# Designing a minibinder for TraM

This site on TraM, a transcriptional repressor from Agrobacterium fabrum, mixes oily and aromatic side chains with acidic and basic ones, spread over helices and loops. A binder has to cover the nonpolar surface without leaving charged groups cut off from both water and a partner.

The target sequence is: MESEDATLTKKVELRPLVGLTRGLHPADLEKLTIDAIRAHRRLVEKADELFQALPESYKSGKEVGGPQHLCYIEASIEMHAQMSAVSTLISILGYIPNATVN

The 91-residue starting binder is: PVLKDLRRELEEIRKENPELADKLLEVVNKMRREALSDPFILHETRMEIKRIAKEHGMAKRISRFKTIVSVLYHNIQVMGPEEVEAEDEQQ

A model of the two together, with the target as the first chain:
């Protein structure tokens, strides 16, 4: 029992989440995971919108920096950081839950 | 393993719409081939999945599929495509 929890702690991206979720009822853990997935989807939508608005010169690498480029990079950072939390929670939960409400 | 989840979800979609499942598989396989070489492939993949699901009237049905694709892309970036495939083979 405890050996599986210790092994999971060593292999997940955000190890503190193992301790924070210890002892939670499976239904509560699933809810946390679904909420994290939904938050990730909102961040994806933001990053995609900013990517589509980004001029081609930034996508080709001919221009870099400035407020619009940094805004896209920031949104992308938030999206990927949230995915680390989602991935960790899925590892703790043991399966990918169905977040049916978009 | 995420690749097992992907195959199971595609089989469920295939029961409702075989053509959609085939097109979704093609899009995901392209993402897998280009994940390490195209920094924008995830944006393109998500846009294409949305387009073909809407074309087949299944935009709301593919919610779990979209999550699995995001997890797959993330795992390829974090551990590499060989390790993702090795986990599937161990299954």
């Amino acid at each position: 029992m405890e050996s599986e929890d210790a092994t999971l702690t060593k292999k997940v991206e955000l190890r503190p989440l193992v301790g924070l979720t210890r002892g939670l009822h499976p239904a509560d853990l699933e809810k946390l995971t679904i909420d994290a997935i939904r938050a990730h989807r909102r961040l994806v939508e933001k990053a995609d919108e900013l990517f589509q608005a980004l001029p081609e010169s930034y996508k080709s690498g001919k221009e870099v920096g400035g407020p619009q480029h940094l805004c896209y990079i920031e949104a992308s950072i938030e999206m990927h950081a949230q995915m680390s939390a989602v991935s960790t929670l899925i590892s703790i939960l043991g399966y990918i839950p169905n977040a049916t409400v978009n | 393993p995420v690749l097992k989840d992907l195959r199971r979800e595609l089989e469920e979609i295939r029961k409702e719409n075989p053509e959609l499942a085939d097109k979704l598989l093609e899009v995901v396989n392209k993402m897998r081939r280009e994940a390490l070489s195209d920094p924008f492939i995830l944006h393109e993949t998500r846009m294409e999945i949305k387009r073909i699901a809407k074309e087949h009237g299944m935009a709301k049905r593919i919610s779990r599929f979209k999550t699995i694709v995001s997890v797959l892309y993330h795992n390829i970036q974090v551990m590499g495509p060989e390790e993702v495939e090795a986990e599937d083979e161990q299954q």

All structures and binding effects here come from computation, and however plausible, none has been measured. Each mutant makes one or more replacements in the current lead, the best binder so far, and is compared with it.

## Mutant 1: H43N

Will H43N let the binder engage the target more strongly?

No, predicted binding is far weaker. On binder helix 3, histidine lies against target A47, F51 and Y72 and hydrogen-bonds to D48 and Y72. Asparagine keeps both bonds but packs against F51 alone, and binder R46 loses its salt bridge to target D48. The ring's packing appears to matter.

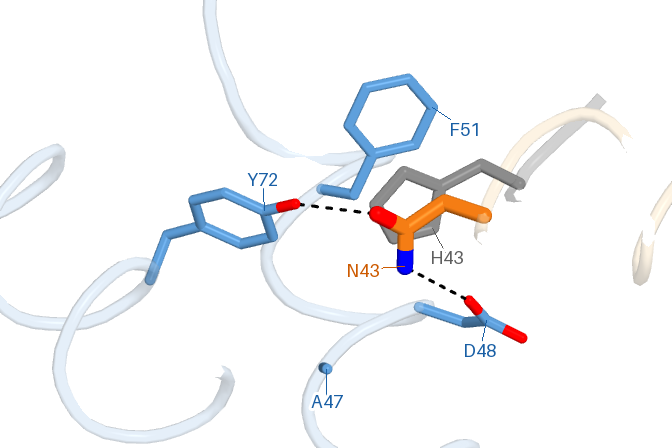
H43N is shown with target A47, D48, F51 and Y72, with the old side chain gray, the new orange and the target's residues blue. Throughout, dashed lines are the polar contacts of just the one model drawn; only those that persist from model to model count as bonds in the text.

## Mutant 2: F40I, R64Y, V71F

What happens to affinity when F40I, R64Y and V71F are introduced together?

Predicted affinity falls slightly. Binder position 40 loses target K59, while 64 gains packing against target I96, P97 and N98, and 71 adds target S87 and I90. Gains may partly offset a loss, but the effects cannot be separated.

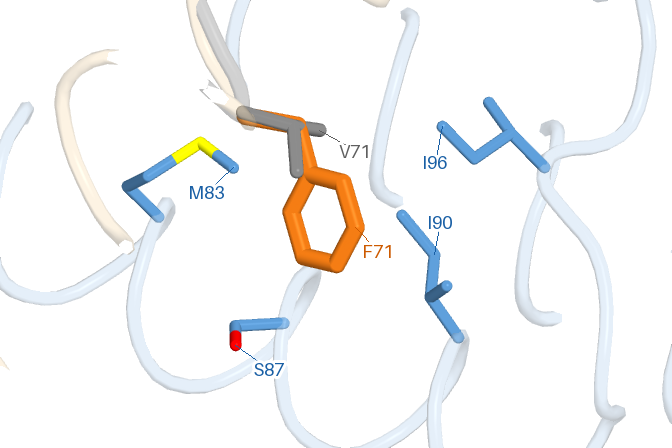
V71F is shown with target M83, S87, I90 and I96.

## Mutant 3: H74Q

In short, what is the expected effect of H74Q?

It is expected to diminish binding greatly. On binder helix 4, histidine hydrogen-bonds to target E13 and rests against E13, M83 and S84. Glutamine bonds to both E13 and S84, so hydrogen bonding alone seems unable to replace a flat, rigid ring.

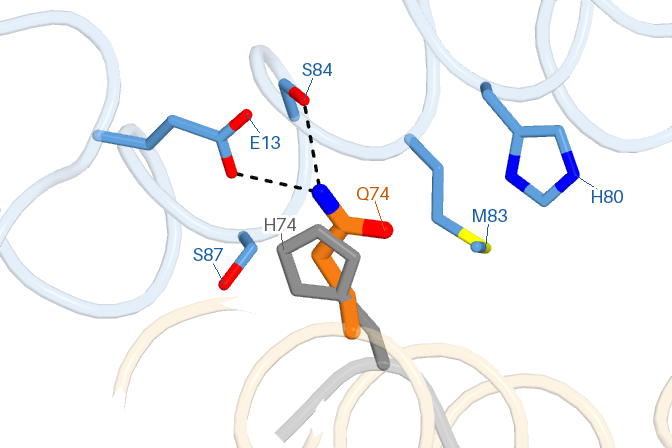
H74Q appears among target E13, M83, S84 and S87.

## Mutant 4: R8K, S63E, H74F

True or false: a mutant with R8K, S63E and H74F binds about as well as the current lead?

False; it is predicted to bind worse. Binder position 8 makes no lasting contact, and 63 trades hydrogen bonds for a salt bridge to target R41. Phenylalanine at 74 keeps a ring but cannot hydrogen-bond to target E13. No one replacement can be blamed.

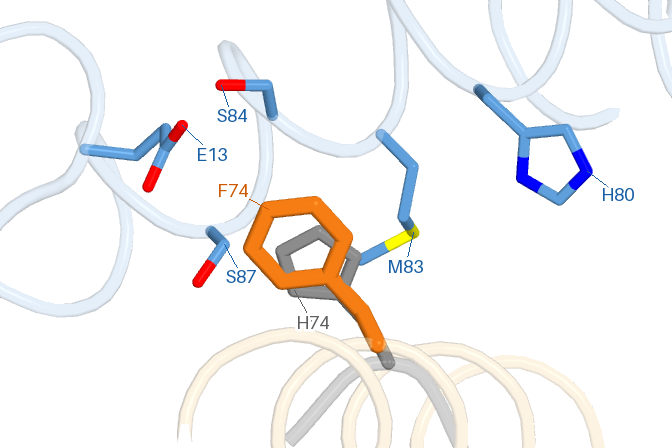
H74F is drawn with target E13, M83, S84 and S87.

## Mutant 5: F40Y

Could F40Y boost the binder's hold on the target?

Yes, modelled binding improves, and this becomes the current lead. The helix 3 ring keeps target F51 and K59 and now also reaches Y72. Tyrosine plausibly suits a patch where aromatic surface meets polar groups.

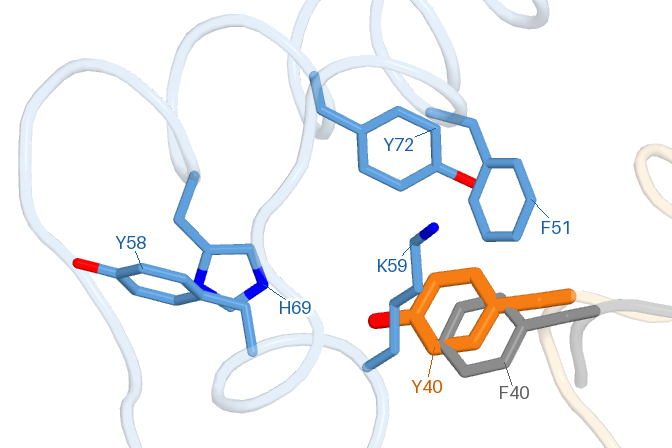
F40Y is shown beside target F51, K59 and Y72.

## Mutant 6: Y40I

Can the Y40I mutant out-bind the current lead?

No, it is predicted to fall far short. Isoleucine still touches target F51 and K59 but loses Y72, and the salt bridge from binder R46 to target D48 disappears. A short, branched side chain probably covers this patch less well than a ring.

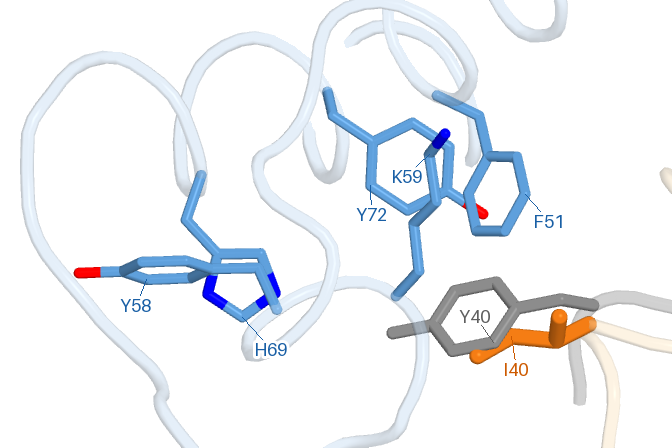
Y40I appears with target F51, K59 and Y72.

## Mutant 7: R64N

Will R64N make the binder grip more strongly?

No, computed binding is about the same, and the lead stands. On helix 4, arginine hydrogen-bonds to the backbone of target I96 and P97. Asparagine bonds instead to target R41, N98, A99 and T100, apparently an even exchange.

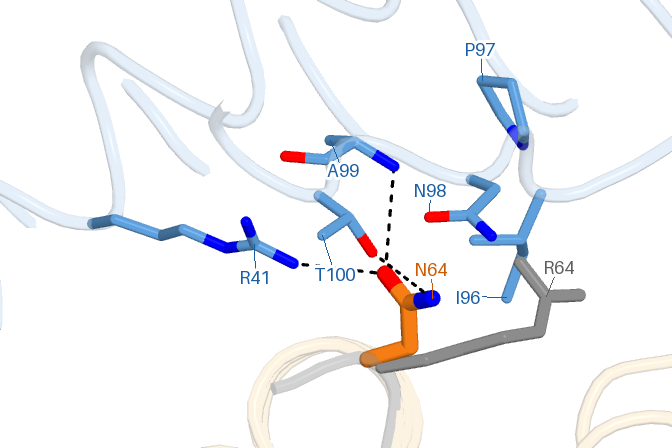
R64N is shown with target R41 and the loop from I96 to T100.

## Mutant 8: V71L

How does affinity respond to V71L?

Predicted affinity rises slightly, and V71L joins the current lead. Valine on helix 4 touches only target M83, whereas leucine also reaches S87 and I96. Its extra length probably fills this largely nonpolar patch better.

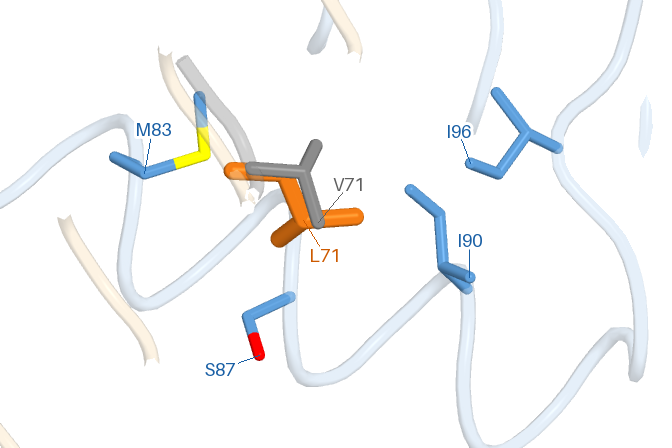
V71L is drawn among target M83, S87, I90 and I96.

## Mutant 9: E44W, R46Y, S63F

What effect should we expect from E44W, R46Y and S63F?

Essentially none is expected, and they are set aside. Tryptophan adds target K59 to the existing contact with F51. Tyrosine stays against target V44 and D48 without the salt bridge, and phenylalanine leans on target R41 where serine had a hydrogen bond. Added packing may balance the lost polar bonds.

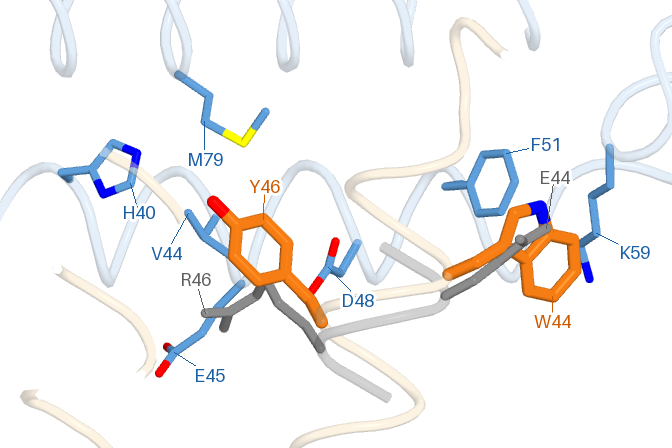
R46Y and E44W appear with target V44, D48, F51 and K59.

## Mutant 10: M31L

Is it true that the M31L mutant and the current lead bind about equally?

True, as modelled, so the lead is unchanged. Neither side chain at this helix 2 position keeps in touch with the target.

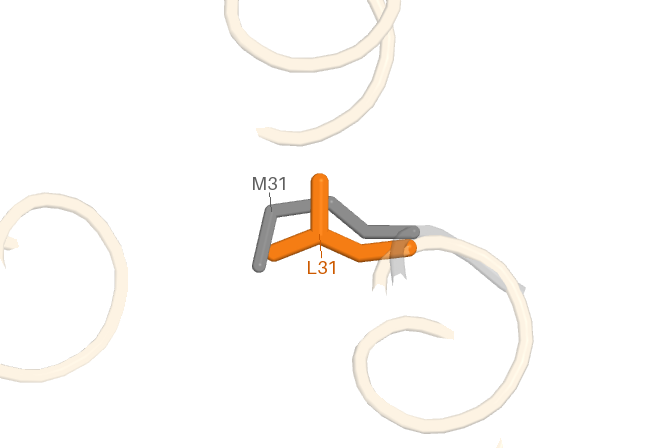
M31L is shown with no target residue near enough to draw.

## Mutant 11: S63E, R64F, T67D

Could S63E, R64F and T67D together boost binding?

Yes, a slight gain is predicted, and all three helix 4 replacements enter the current lead. Glutamate at 63 only grazes target R41, giving up serine's hydrogen bond. Phenylalanine at 64 lies against target I96 and N98 without arginine's backbone bonds. Aspartate at 67 turns glancing contacts into packing with target I37 and a salt bridge to R41. Either the ring or the charge pair could contribute.

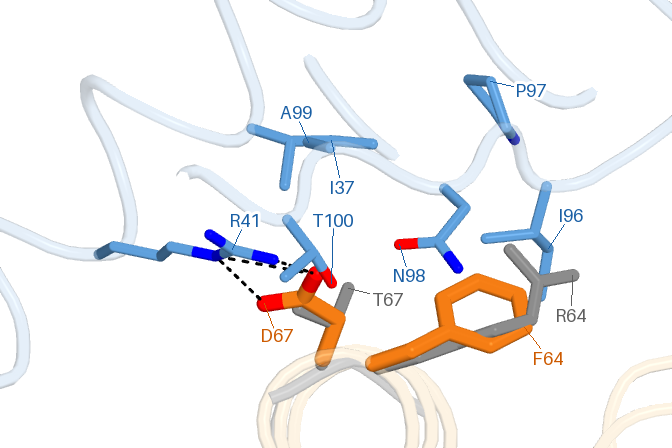
R64F and T67D are shown with target I37, R41, I96 and N98.

## Mutant 12: K60D

Can the K60D mutant outdo the current lead?

No, the prediction is a tie, and lysine stays. This helix 4 position has no persistent target contact with either charge, which probably explains the tolerance.

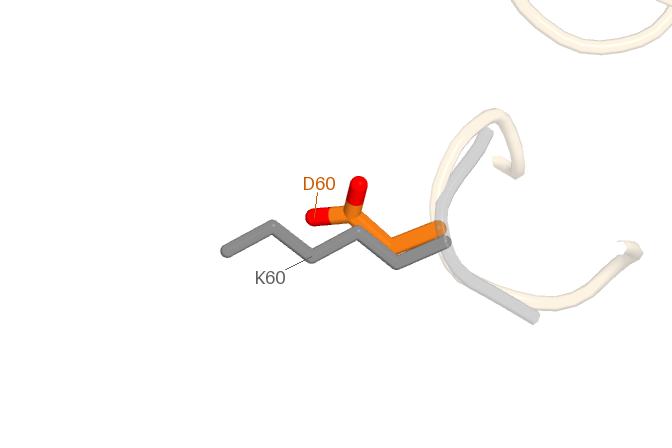
K60D appears with no target residue close enough to show.

## Mutant 13: H43Y, E44N, H74Y

Will H43Y, E44N and H74Y help the binder hold more tightly?

No, predicted binding weakens. Binder position 43 loses its hydrogen bonds to target D48 and Y72, and 44 lets go of target F51. Tyrosine at 74 bonds to target S84 instead of E13. Any of these changes could be costly.

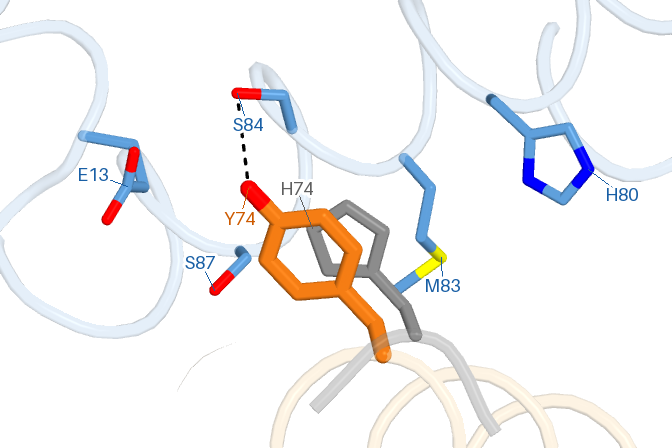
H74Y is drawn with target E13, M83, S84 and S87.

## Mutant 14: H74L

What happens to affinity with H74L?

Computed affinity falls. Leucine touches target V12 and M83 but gives up histidine's contacts with E13 and S84. A purely aliphatic side chain seems a poor match for this partly polar spot.

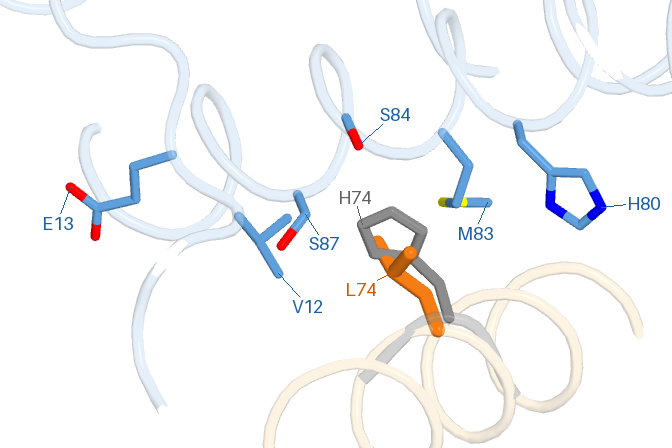
H74L is shown beside target V12, E13, M83 and S84.

## Mutant 15: D5I

Briefly, what should D5I do to binding?

No real effect is expected, and aspartate stays. Both side chains reach from helix 1 to target I96, so making this contact oilier seems to add little.

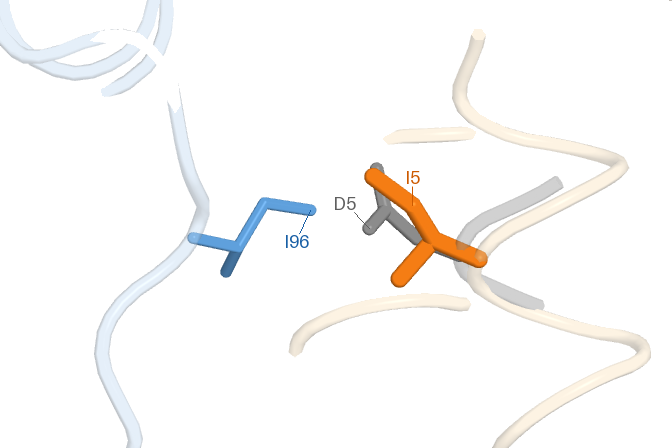
D5I appears next to target I96.

## Mutant 16: Y40F, S70A, H74W

True or false: combining Y40F, S70A and H74W leaves binding about level?

True, by prediction, and the lead stands. Phenylalanine here keeps all of tyrosine's packing partners, and position 70 only brushes target H40 and M83 before and after. Tryptophan retains the hydrogen bond to target E13 and rests against H80, M83 and S84, plausibly standing in for histidine.

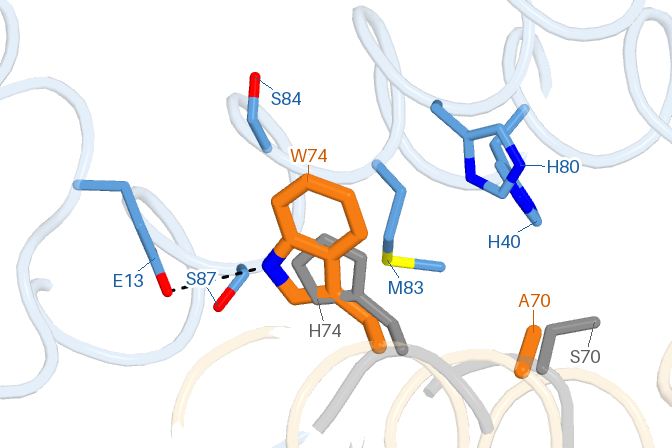
H74W and S70A are shown with target E13, H40, H80, M83 and S84.

## Mutant 17: F64Y, D67T, H74W

Could F64Y, D67T and H74W strengthen binding?

No, modelled binding drops sharply. Tyrosine adds contacts with the target loop at I96 and P97, but threonine offers target R41 a hydrogen bond in place of a salt bridge, and tryptophan here misses target E13. The lost charge pair is a possible cause, though it is not tested alone.

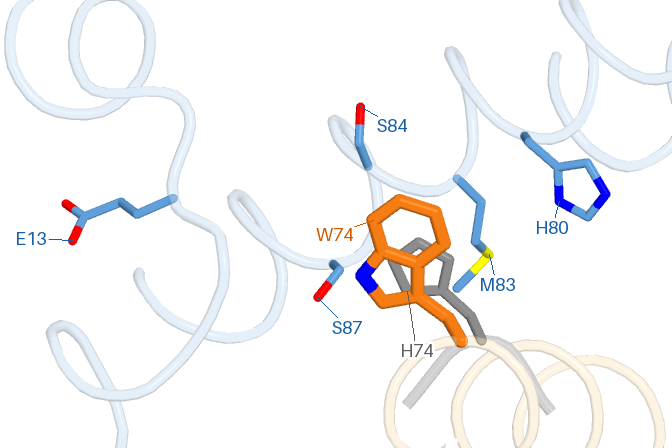
H74W appears among target E13, H80, M83, S84 and S87.

## Mutant 18: H74W

Can H74W by itself out-bind the current lead?

No, it is predicted to tie, and histidine stays. Tryptophan loses target E13 but adds H80 alongside M83 and S84, so broader packing may compensate for the missing bond. The drop in mutant 17 therefore probably involves F64Y, D67T or their interplay with H74W.

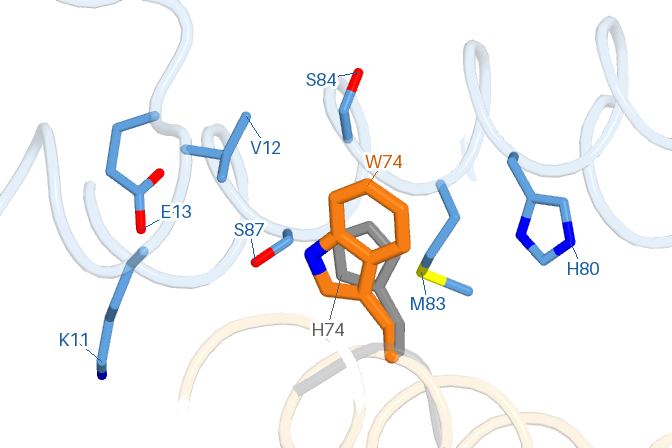
H74W is drawn with target E13, H80, M83 and S84.

## Mutant 19: V78Y

Will V78Y let the binder engage more strongly?

No, predicted binding holds steady, and valine stays. Both side chains on helix 4 touch target E13, and the larger ring finds no further partner.

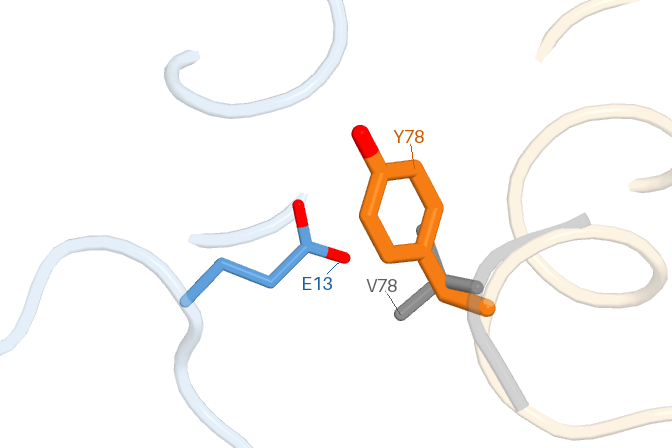
V78Y is shown beside target E13.

## The final design

The best design is mutant 11, which carries F40Y, S63E, R64F, T67D and V71L. It is predicted to bind far better than the starting binder, with a confidently modelled interface.

Its sequence is: PVLKDLRRELEEIRKENPELADKLLEVVNKMRREALSDPYILHETRMEIKRIAKEHGMAKRIEFFKDIVSLLYHNIQVMGPEEVEAEDEQQ

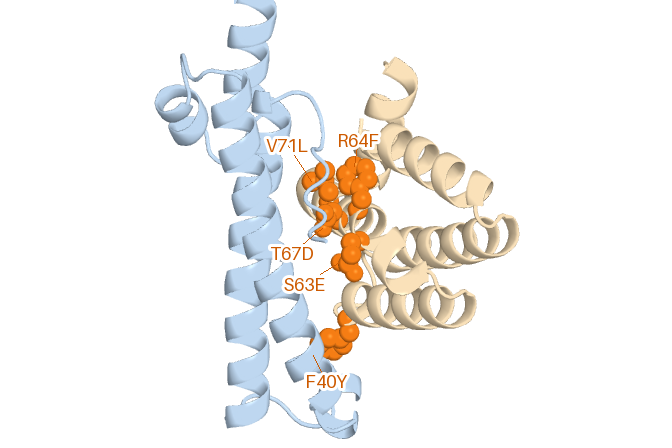
The whole complex shows the target in pale blue and the binder in pale orange, with side chains that differ from the start as orange spheres.

## What does TraM want from a binder?

The predictions favor an interface carried by binder helices 3 and 4. On helix 3, they favor an aromatic ring at 40, with tyrosine ahead when tested alone, against target F51, K59 and Y72. They also favor histidine at 43, which combines packing with hydrogen bonds to target D48 and Y72.

On helix 4, they slightly favor leucine at 71 and, as a group, E63, F64 and D67, which set a ring against the target loop and an acid beside target R41. Binder position 74 does best with histidine or tryptophan, both nitrogen-bearing rings, over target M83 and S84.

The predictions argue against isoleucine at 40, asparagine at 43, and glutamine or leucine at 74, and suggest caution in changing F64 and D67 together. The replacements tried at 5, 31, 60 and 78 make little computed difference. At 43 and 74, keeping the hydrogen bonds while removing the ring is not enough to preserve predicted binding.